# Side-chain preferences of a minibinder against an AsnC family regulator

The target was an AsnC family transcriptional regulator from Actinomycetes, possibly a single domain of the protein.

Target sequence: MPVDALDAKILRLLLDQPRTSVREYARVLGVARGTVQARIDRLERDGVITAYGPRLSAAALGHPLLAFVHIEVTQGHLEEVADALAEVPQIIEAFSTTGGGDLLTRVVARDAAHLEDVIQRLISLPGVVRTRTEMALRERVAHRMLPLVETVGGTDTSAGTSSGASAGSGAGKAR

Starting binder sequence: MNFADLDEEELREEMEKKTDKYEKWLVELKKALEKNDKEEAKKLREKIREIFREMLDIHLLLKEKNQ

The predicted pose of the binder on its target:
């Protein structure tokens, strides 16, 4: 189950060059194609790889306004409210949090009027007590997984790692 | 009020005040809707729309200062 150094290199290629082939990955890594395929199959089976697809820009999809909406929920209504959130396309991510069983949502909108419409839809849901909206100012770190992959592949157990250990660049090895 | 004359700390303070009021009015709106009080709901929606416009104005000024 642990991701090893070869797995991490395969994940890097999948993230950086998603539109190339397993054959090309094997060539770049200097390993057999069957080895790469078997590792990919295991990473999928183990849930390390959860999906394939492009990353998309909400802004480029005409939804440049980003807000975080905290939702306070009546005791016993969390599942009902969470199910209702799944029906709102503008909510692109939501979590229940430890602060009293409340929800934290990531909301995208075309403009202020659209964002207000979403917020009013949320407050109108049965079980929602209140909401608090924080509008995003500047994205400081974009969503990304590659630096994390580098930290878990930092123990060199694969044949693909060069002798340049003194200059290791894995996110977990880099300070 | 002309928010463009405010510095960043003053803008953040104004945003916090307006966000608090917006949150409160949304709670009152939900209560009005649950009671089928259409007149109160209409009044609250007008207030909510106006304060949200002000919040957006402040937001845009803060975004400029955080470029």
């Amino acid at each position: 189950m642990p991701v090893d150094a070869l797995d991490a290199k395969i994940l890097r290629l999948l993230l950086d060059q998603p539109r190339t082939s397993v054959r090309e990955y094997a060539r770049v890594l200097g390993v057999a194609r069957g080895t790469v395929q078997a590792r990919i199959d295991r990473l999928e089976r183990d849930g390390v790889i959860t999906a394939y697809g492009p990353r998309l820009s909400a802004a480029a999809l005409g939804h440049p306004l980003l807000a975080f909406v905290h939702i306070e929920v009546t005791q016993g209504h969390l599942e009902e409210v969470a199910d209702a959130l799944a029906e709102v396309p503008q909510i692109i991510e939501a979590f229940s949090t430890t602060g009293g069983g409340d929800l934290l949502t990531r909301v995208v909108a075309r403009d202020a009027a659209h964002l207000e419409d979403v917020i009013q839809r949320l407050i109108s849901l049965p079980g929602v007590v209140r909401t608090r909206t924080e509008m995003a100012l500047r994205e400081r770190v974009a969503h990304r997984m590659l630096p994390l992959v580098e930290t878990v592949g930092g123990t060199d157990t694969s044949a693909g790692t060069s002798s340049g250990a003194s200059a290791g660049s894995g996110a977990g090895k880099a300070r | 009020m002309n928010f463009a004359d405010l510095d960043e700390e003053e803008l953040r303070e104004e945003m916090e005040k307006k966000t608090d009021k917006y949150e409160k009015w949304l709670v009152e709106l939900k209560k009005a809707l649950e009671k089928n009080d259409k007149e109160e709901a209409k009044k609250l929606r007008e207030k909510i729309r106006e304060i949200f416009r002000e919040m957006l104005d402040i937001h845009l000024l803060l975004k400029e200062k955080n470029q």

The site combined a target helix, from Ala112 to Ser124, with a neighbouring strand and loops. The first helix of the 67-residue binder lay against target Ile119 and Ile123 and formed salt bridges with target Arg130 and Arg132. Its second helix covered a largely nonpolar surface that included target Ala112, Met135 and Leu137.

Each mutant was made by editing the best binder so far, called the reference, and was compared with it. All structures and outcomes were computed predictions, and none was verified by experiment.

## The arginine pair and the target helix

The first mutant changed glutamate 23 to histidine and leucine 62 to glutamate. Glu23 had formed salt bridges with target Arg130 and Arg132, while Leu62 had rested on target Leu137. It ranked far worse than the starting design and could not be placed reliably on the target. Removing a complementary charge and putting a carboxylate beside a leucine were both plausible causes.

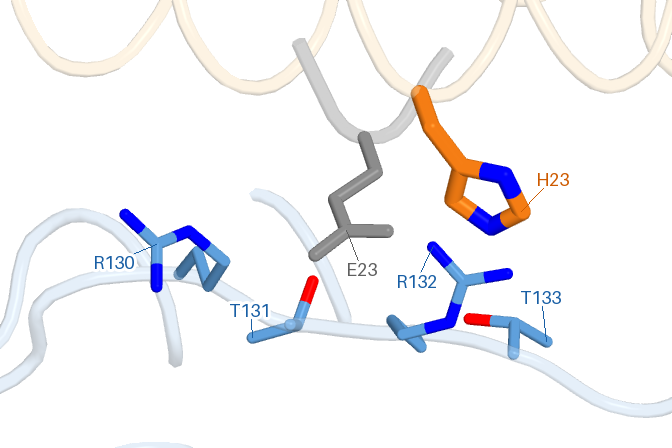
Glutamate 23 to histidine near target Arg130 and Arg132, with the old side chain in gray, the new in orange and target residues in blue. Each close-up shows one of several predicted models, with close polar atoms joined by dashes; the text goes by what most predictions agree on, which may be fewer bonds.

The next combined tyrosine 22 to arginine, glutamate 23 to aspartate and phenylalanine 52 to arginine. Beside the Glu23 salt bridges, Tyr22 had touched target Ile119, and Phe52 had sat among target Ala112, Leu115, Glu116, Ile119 and Met135. Predicted binding was greatly reduced, and no dependable arrangement of the complex emerged. This mostly hydrophobic patch probably accommodated charged side chains poorly, although the shorter acid may also have contributed.

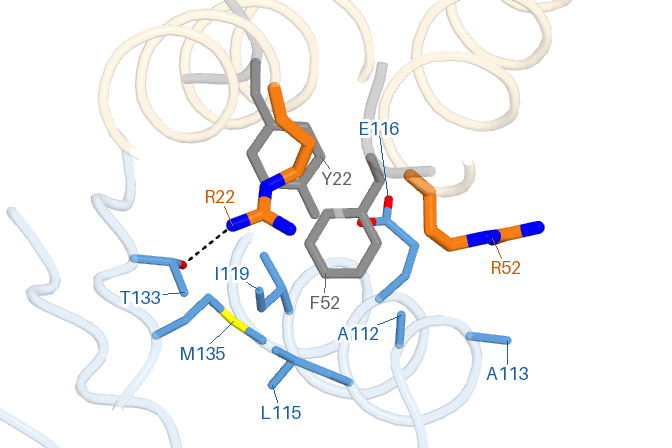
Phenylalanine 52 to arginine and tyrosine 22 to arginine, near target Ala112, Glu116 and Ile119.

Phenylalanine 52 to tyrosine, in that same patch, was then paired with histidine 59 to phenylalanine, where His59 had contacted target Met135 and Leu137. This mutant scored above the starting design and became the reference. Tyr52 hydrogen-bonded to the backbone of target Ala112 and stayed against Glu116, while Phe59 added target Leu65 to the histidine's contacts. Elsewhere, binder Lys30 gained a hydrogen bond to the backbone of target Val128. A satisfied hydroxyl, a more hydrophobic ring at 59, or both could explain the gain.

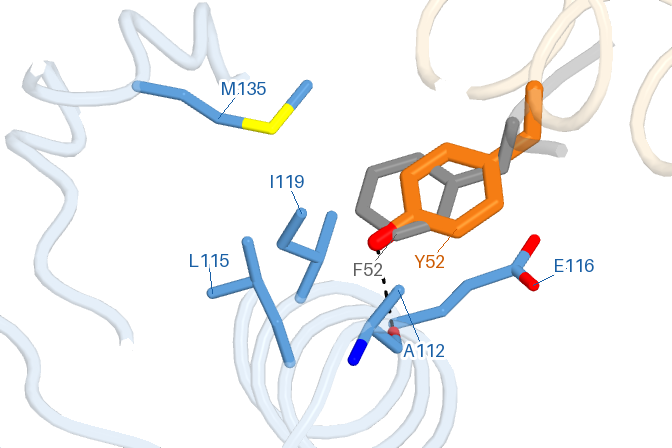
Phenylalanine 52 to tyrosine, beside target Ala112 and Glu116.

On this background came tyrosine 22 to tryptophan and glutamate 23 to glycine, at positions facing target Ile119 and the arginine pair, respectively. The mutant came out far behind in the prediction. Trp22 reached target Glu116, Ile119 and Thr133, but Gly23 only grazed target Thr131. The wider aromatic contact apparently could not offset the lost salt bridges, and glycine may also have destabilized the helix.

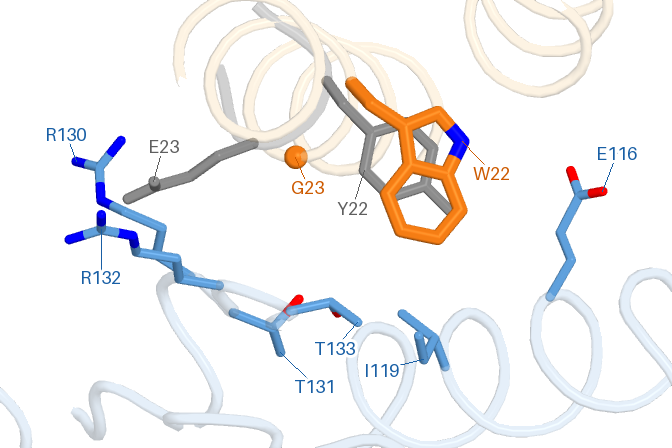
Tyrosine 22 to tryptophan and glutamate 23 to glycine, with target Ile119, Arg130 and Arg132.

Another mutant returned tyrosine 52 to phenylalanine and changed lysine 63 to leucine. Tyr52 had bonded to the target Ala112 backbone, whereas Lys63 had scarcely reached target Leu137. Predicted binding was reduced. Phe52 regained target Leu115 and Ile119, and Leu63 settled against target Leu137, but the hydrogen bond was gone. This suggested that the hydroxyl was useful, though a cost from Leu63 could not be excluded.

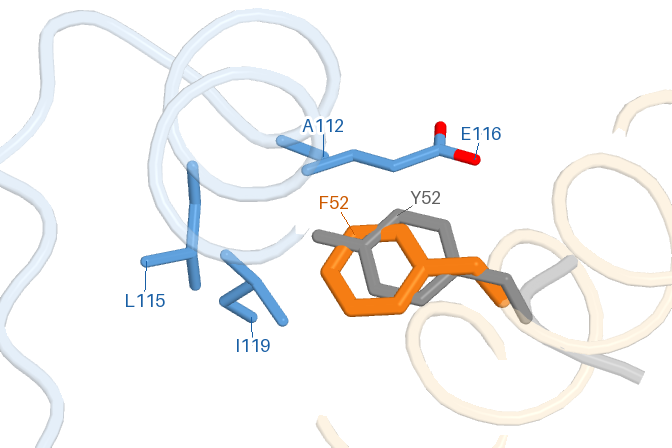
Tyrosine 52 to phenylalanine, among target Ala112, Leu115, Glu116 and Ile119.

## Nonpolar contacts along both binder helices

Valine 27 to alanine and leucine 62 to alanine altered side chains that had lain against target Arg130 and Leu137, respectively. The result was a much poorer predicted binder. Ala62 still met target Leu137, but Ala27 only brushed target Val129 and Arg130. The methyl groups probably buried too little surface to replace the branched side chains.

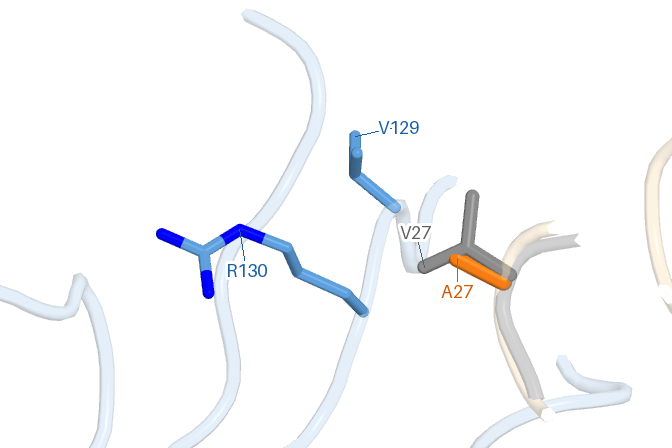
Valine 27 to alanine, opposite target Val129 and Arg130.

Glutamate 23 to aspartate was next combined with leucine 26 to valine and glutamine 67 to glutamate. Glu23 had bridged the arginine pair, Leu26 had touched target Ile123, and Gln67 had made marginal contact with target Arg138. The mutant scored far below the reference. Asp23 kept the salt bridge to target Arg132 but lost Arg130, while the other edited positions retained their partners. The shorter reach of aspartate was thus the most apparent explanation, though it was not tested alone.

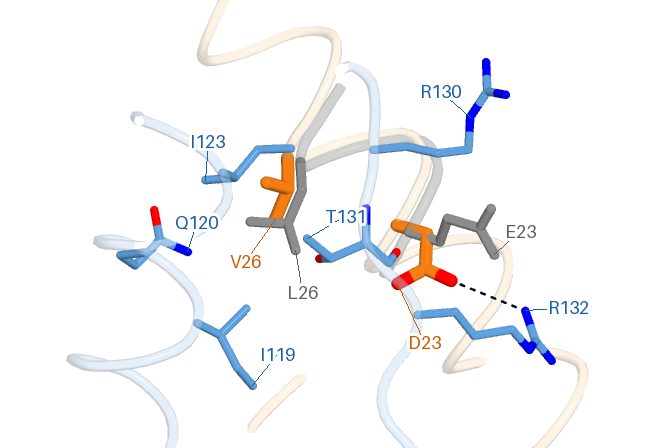
Glutamate 23 to aspartate and leucine 26 to valine, with target Ile123, Arg130 and Arg132.

The following mutant carried tyrosine 22 to phenylalanine, leucine 26 to tyrosine and valine 27 to threonine. The old residues had contacted target Ile119, Ile123 and Arg130, in that order. It ranked much worse. Phe22 remained on target Ile119, and Tyr26 hydrogen-bonded to target Glu116 while touching Gln120 and Ile123, but Thr27 hardly met the target. Looser packing at 27 may have mattered, although the contacts did not clearly explain so large a loss.

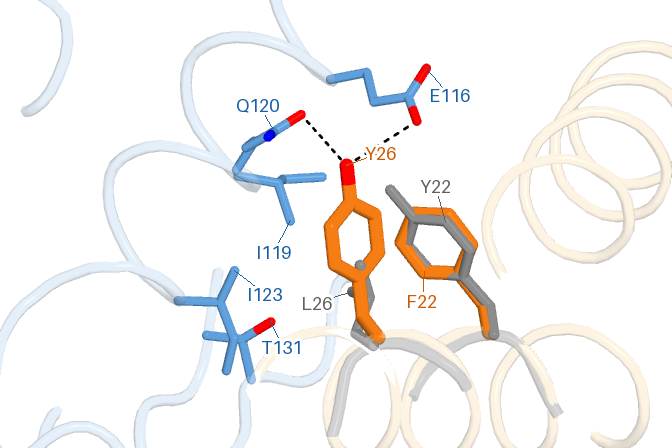
Leucine 26 to tyrosine and tyrosine 22 to phenylalanine, near target Glu116, Ile119 and Ile123.

In the second helix, phenylalanine 59 to threonine accompanied leucine 62 to valine. Phe59 had covered target Leu65, Met135 and Leu137, sharing the last with Leu62. Predicted binding fell sharply, and the binder's position on the target became uncertain. Smaller, beta-branched residues probably left this surface underfilled, and they are also less suited to a helix.

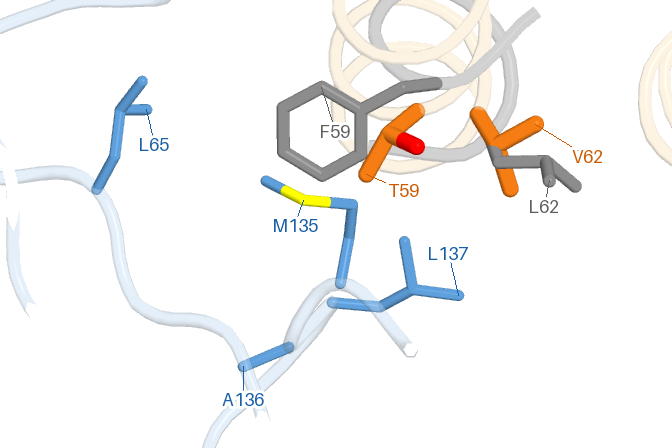
Phenylalanine 59 to threonine and leucine 62 to valine, over target Leu65, Met135 and Leu137.

Aspartate 20 to glutamate, leucine 26 to lysine and leucine 56 to isoleucine were made together. Asp20 had formed a salt bridge with target Arg132, and the leucines had touched target Ile123 and Ala112, respectively. This combination came out well behind in the prediction. Glu20 had no persistent partner, although Lys26 hydrogen-bonded to target Gln120 and Ile56 added target Met135. The missing salt bridge, along with lost packing between binder Lys30 and target Ile123, may have outweighed these additions.

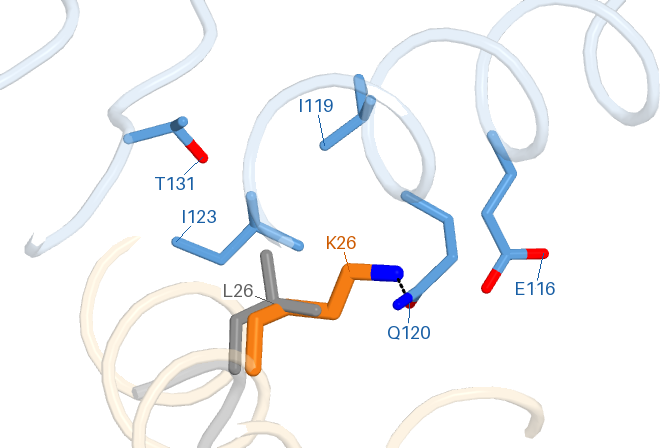
Leucine 26 to lysine, beside target Gln120 and Ile123.

Arginine 45 to glutamine was then paired with leucine 56 to tyrosine. Arg45 had made no lasting contact, and Leu56 had rested on target Ala112. Predicted binding improved, and both edits were carried forward. Gln45 hydrogen-bonded to target Gln120, while Tyr56 spanned target Ala112 and Leu65. Either the new polar contact or the ring's broader coverage could have been responsible.

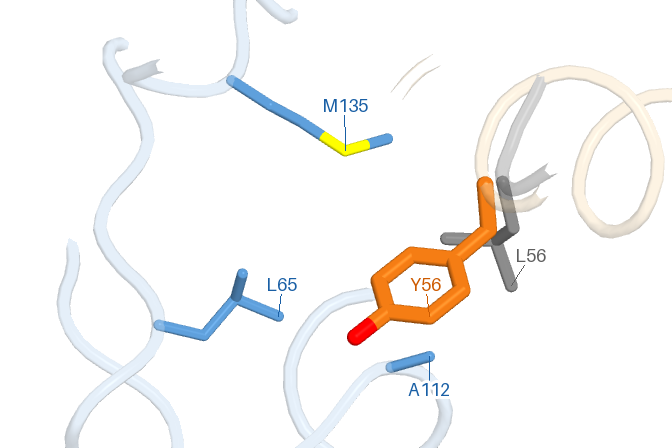
Leucine 56 to tyrosine, near target Leu65, Ala112 and Met135.

## Polar contacts and the edges of the site

Glutamate 23 to alanine and tyrosine 52 to lysine replaced the partners of the target arginine pair and of target Ala112 and Glu116, respectively. The mutant ranked far below the new reference, with no trustworthy placement on the target. Alanine could not form salt bridges, and lysine was probably a poor substitute for a ring, even near an acidic residue.

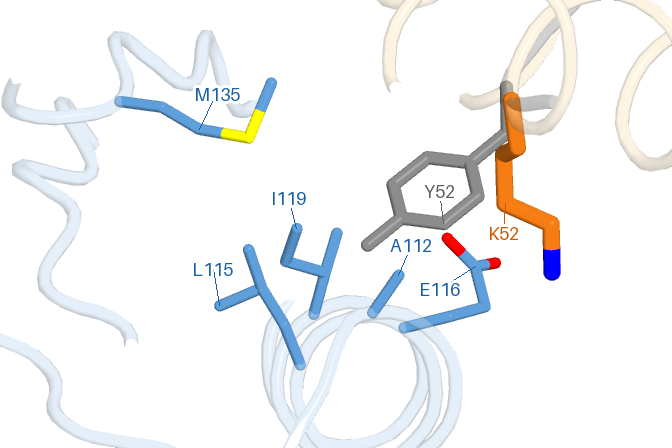
Tyrosine 52 to lysine, with target Ala112, Glu116 and Met135.

The next edits were tyrosine 22 to histidine, leucine 29 to phenylalanine and asparagine 66 to glutamine. Tyr22 had lain on target Ile119, Leu29 had just reached target Gln120, and Asn66 had touched target Leu137 and hydrogen-bonded to Arg140. This was a better predicted binder, and it became the reference. His22 kept target Ile119, Phe29 engaged target Ile123, and Gln66 retained the asparagine's contacts while bonding through its own backbone to target Arg138. The gain plausibly came from extending the interface while preserving its centre.

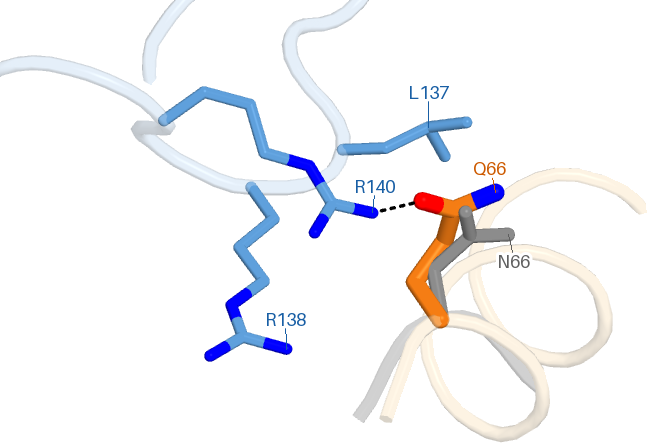
Asparagine 66 to glutamine, alongside target Leu137, Arg138 and Arg140.

Glutamate 23 to arginine, opposite the arginine pair, was combined with lysine 30 to arginine. Lys30 had hydrogen-bonded to the backbone of target Ile123, Leu125 and Val128. Predicted binding was strongly reduced. Arg23 placed a positive charge close to target Arg130 and Arg132, making repulsion a likely cause. Arg30 exchanged the bond to target Val128 for one to Ser124, a shift whose separate effect was unknown.

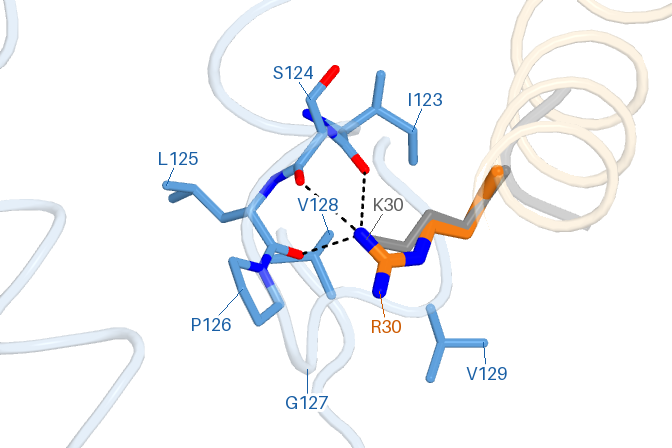
Lysine 30 to arginine, next to target residues Ile123 through Val129.

Histidine 22 to arginine and phenylalanine 59 to histidine followed. His22 had contacted target Ile119, and Phe59 had covered target Leu65, Met135 and Leu137. The pair scored far below the reference. Arg22 traded its packing for a salt bridge with target Glu116, and His59 no longer reached target Leu65. Nonpolar contact at these positions seemed more valuable than the added ion pair.

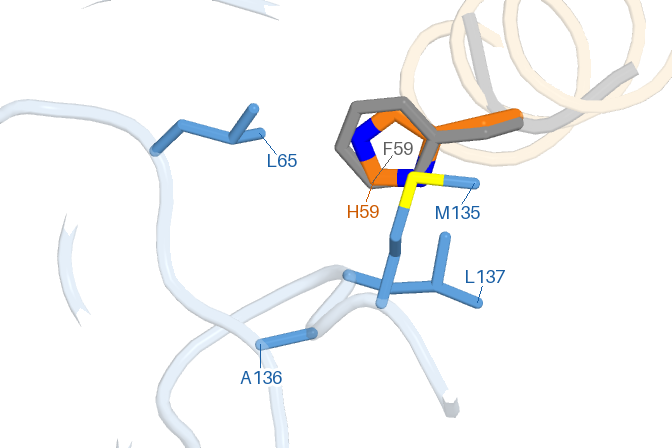
Phenylalanine 59 to histidine, with target Leu65, Met135 and Leu137.

A further mutant combined arginine 12 to phenylalanine, glutamate 16 to tyrosine and glutamate 23 to aspartate. Arg12 had skimmed target Leu137, Glu16 had paired with target Arg132, and Glu23 with both arginines. It ranked far worse. Phe12 lay against target Leu137, but Tyr16 found no stable partner and Asp23 touched target Arg132 without a salt bridge. Binder His22 and Phe29 also lost their packing, suggesting that weaker charge pairing had unsettled the first helix.

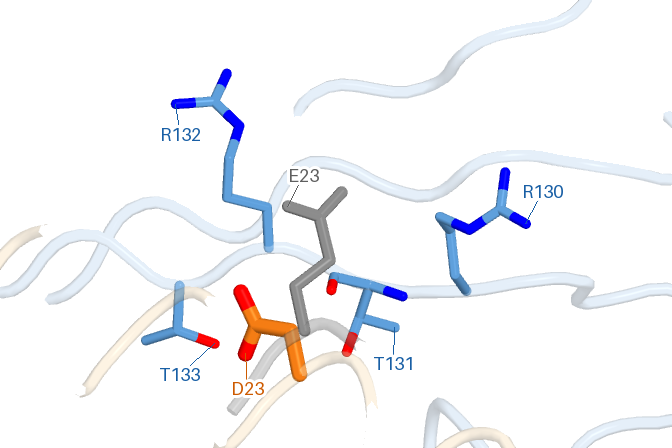
Glutamate 23 to aspartate, facing target Arg130 and Arg132.

## The interface as a whole

The best design was the mutant that introduced His22, Phe29 and Gln66, having inherited Gln45, Tyr52, Tyr56 and Phe59. It ranked far better than the starting binder, and its interface was predicted with confidence.

Final binder sequence: MNFADLDEEELREEMEKKTDKHEKWLVEFKKALEKNDKEEAKKLQEKIREIYREMYDIFLLLKEKQQ

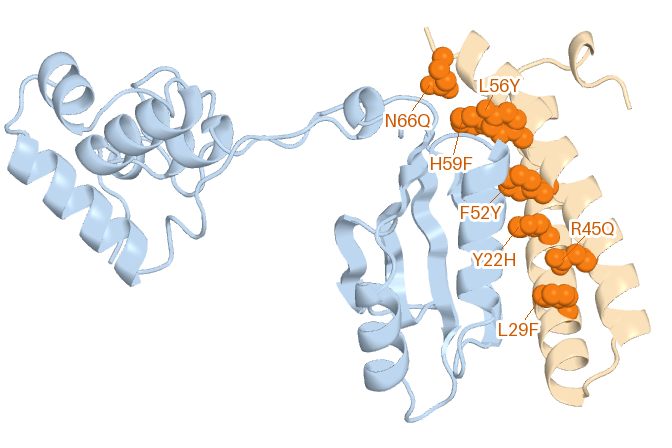
The final complex, with the target in pale blue, the binder in pale orange and side chains that differ from the start as orange spheres.

Because every mutant carried several edits, preferences at single positions remained inferences. On the binder's first helix, the predictions favored acids at 16, 20 and 23 facing target Arg130 and Arg132, especially a glutamate at 23 long enough to reach both. They also favored His22 against target Ile119, nonpolar side chains at 26, 27 and 29, and Lys30 bonding to the backbone where the target helix ends.

On the second helix, the favored pattern was aromatic: Tyr52 bonded to the target Ala112 backbone, with Tyr56 and Phe59 over target Leu65 and Met135. Binder Leu62 covered target Leu137, and glutamines at 45 and 66 supplied peripheral hydrogen bonds. The predictions argued against shortening, neutralizing or reversing the acid at 23, placing positive charges at 22, 26 or 52, and shrinking or making polar the side chains at 27, 59 and 62. New contacts tended to accompany better predicted binding when the existing salt bridges and nonpolar cover were kept.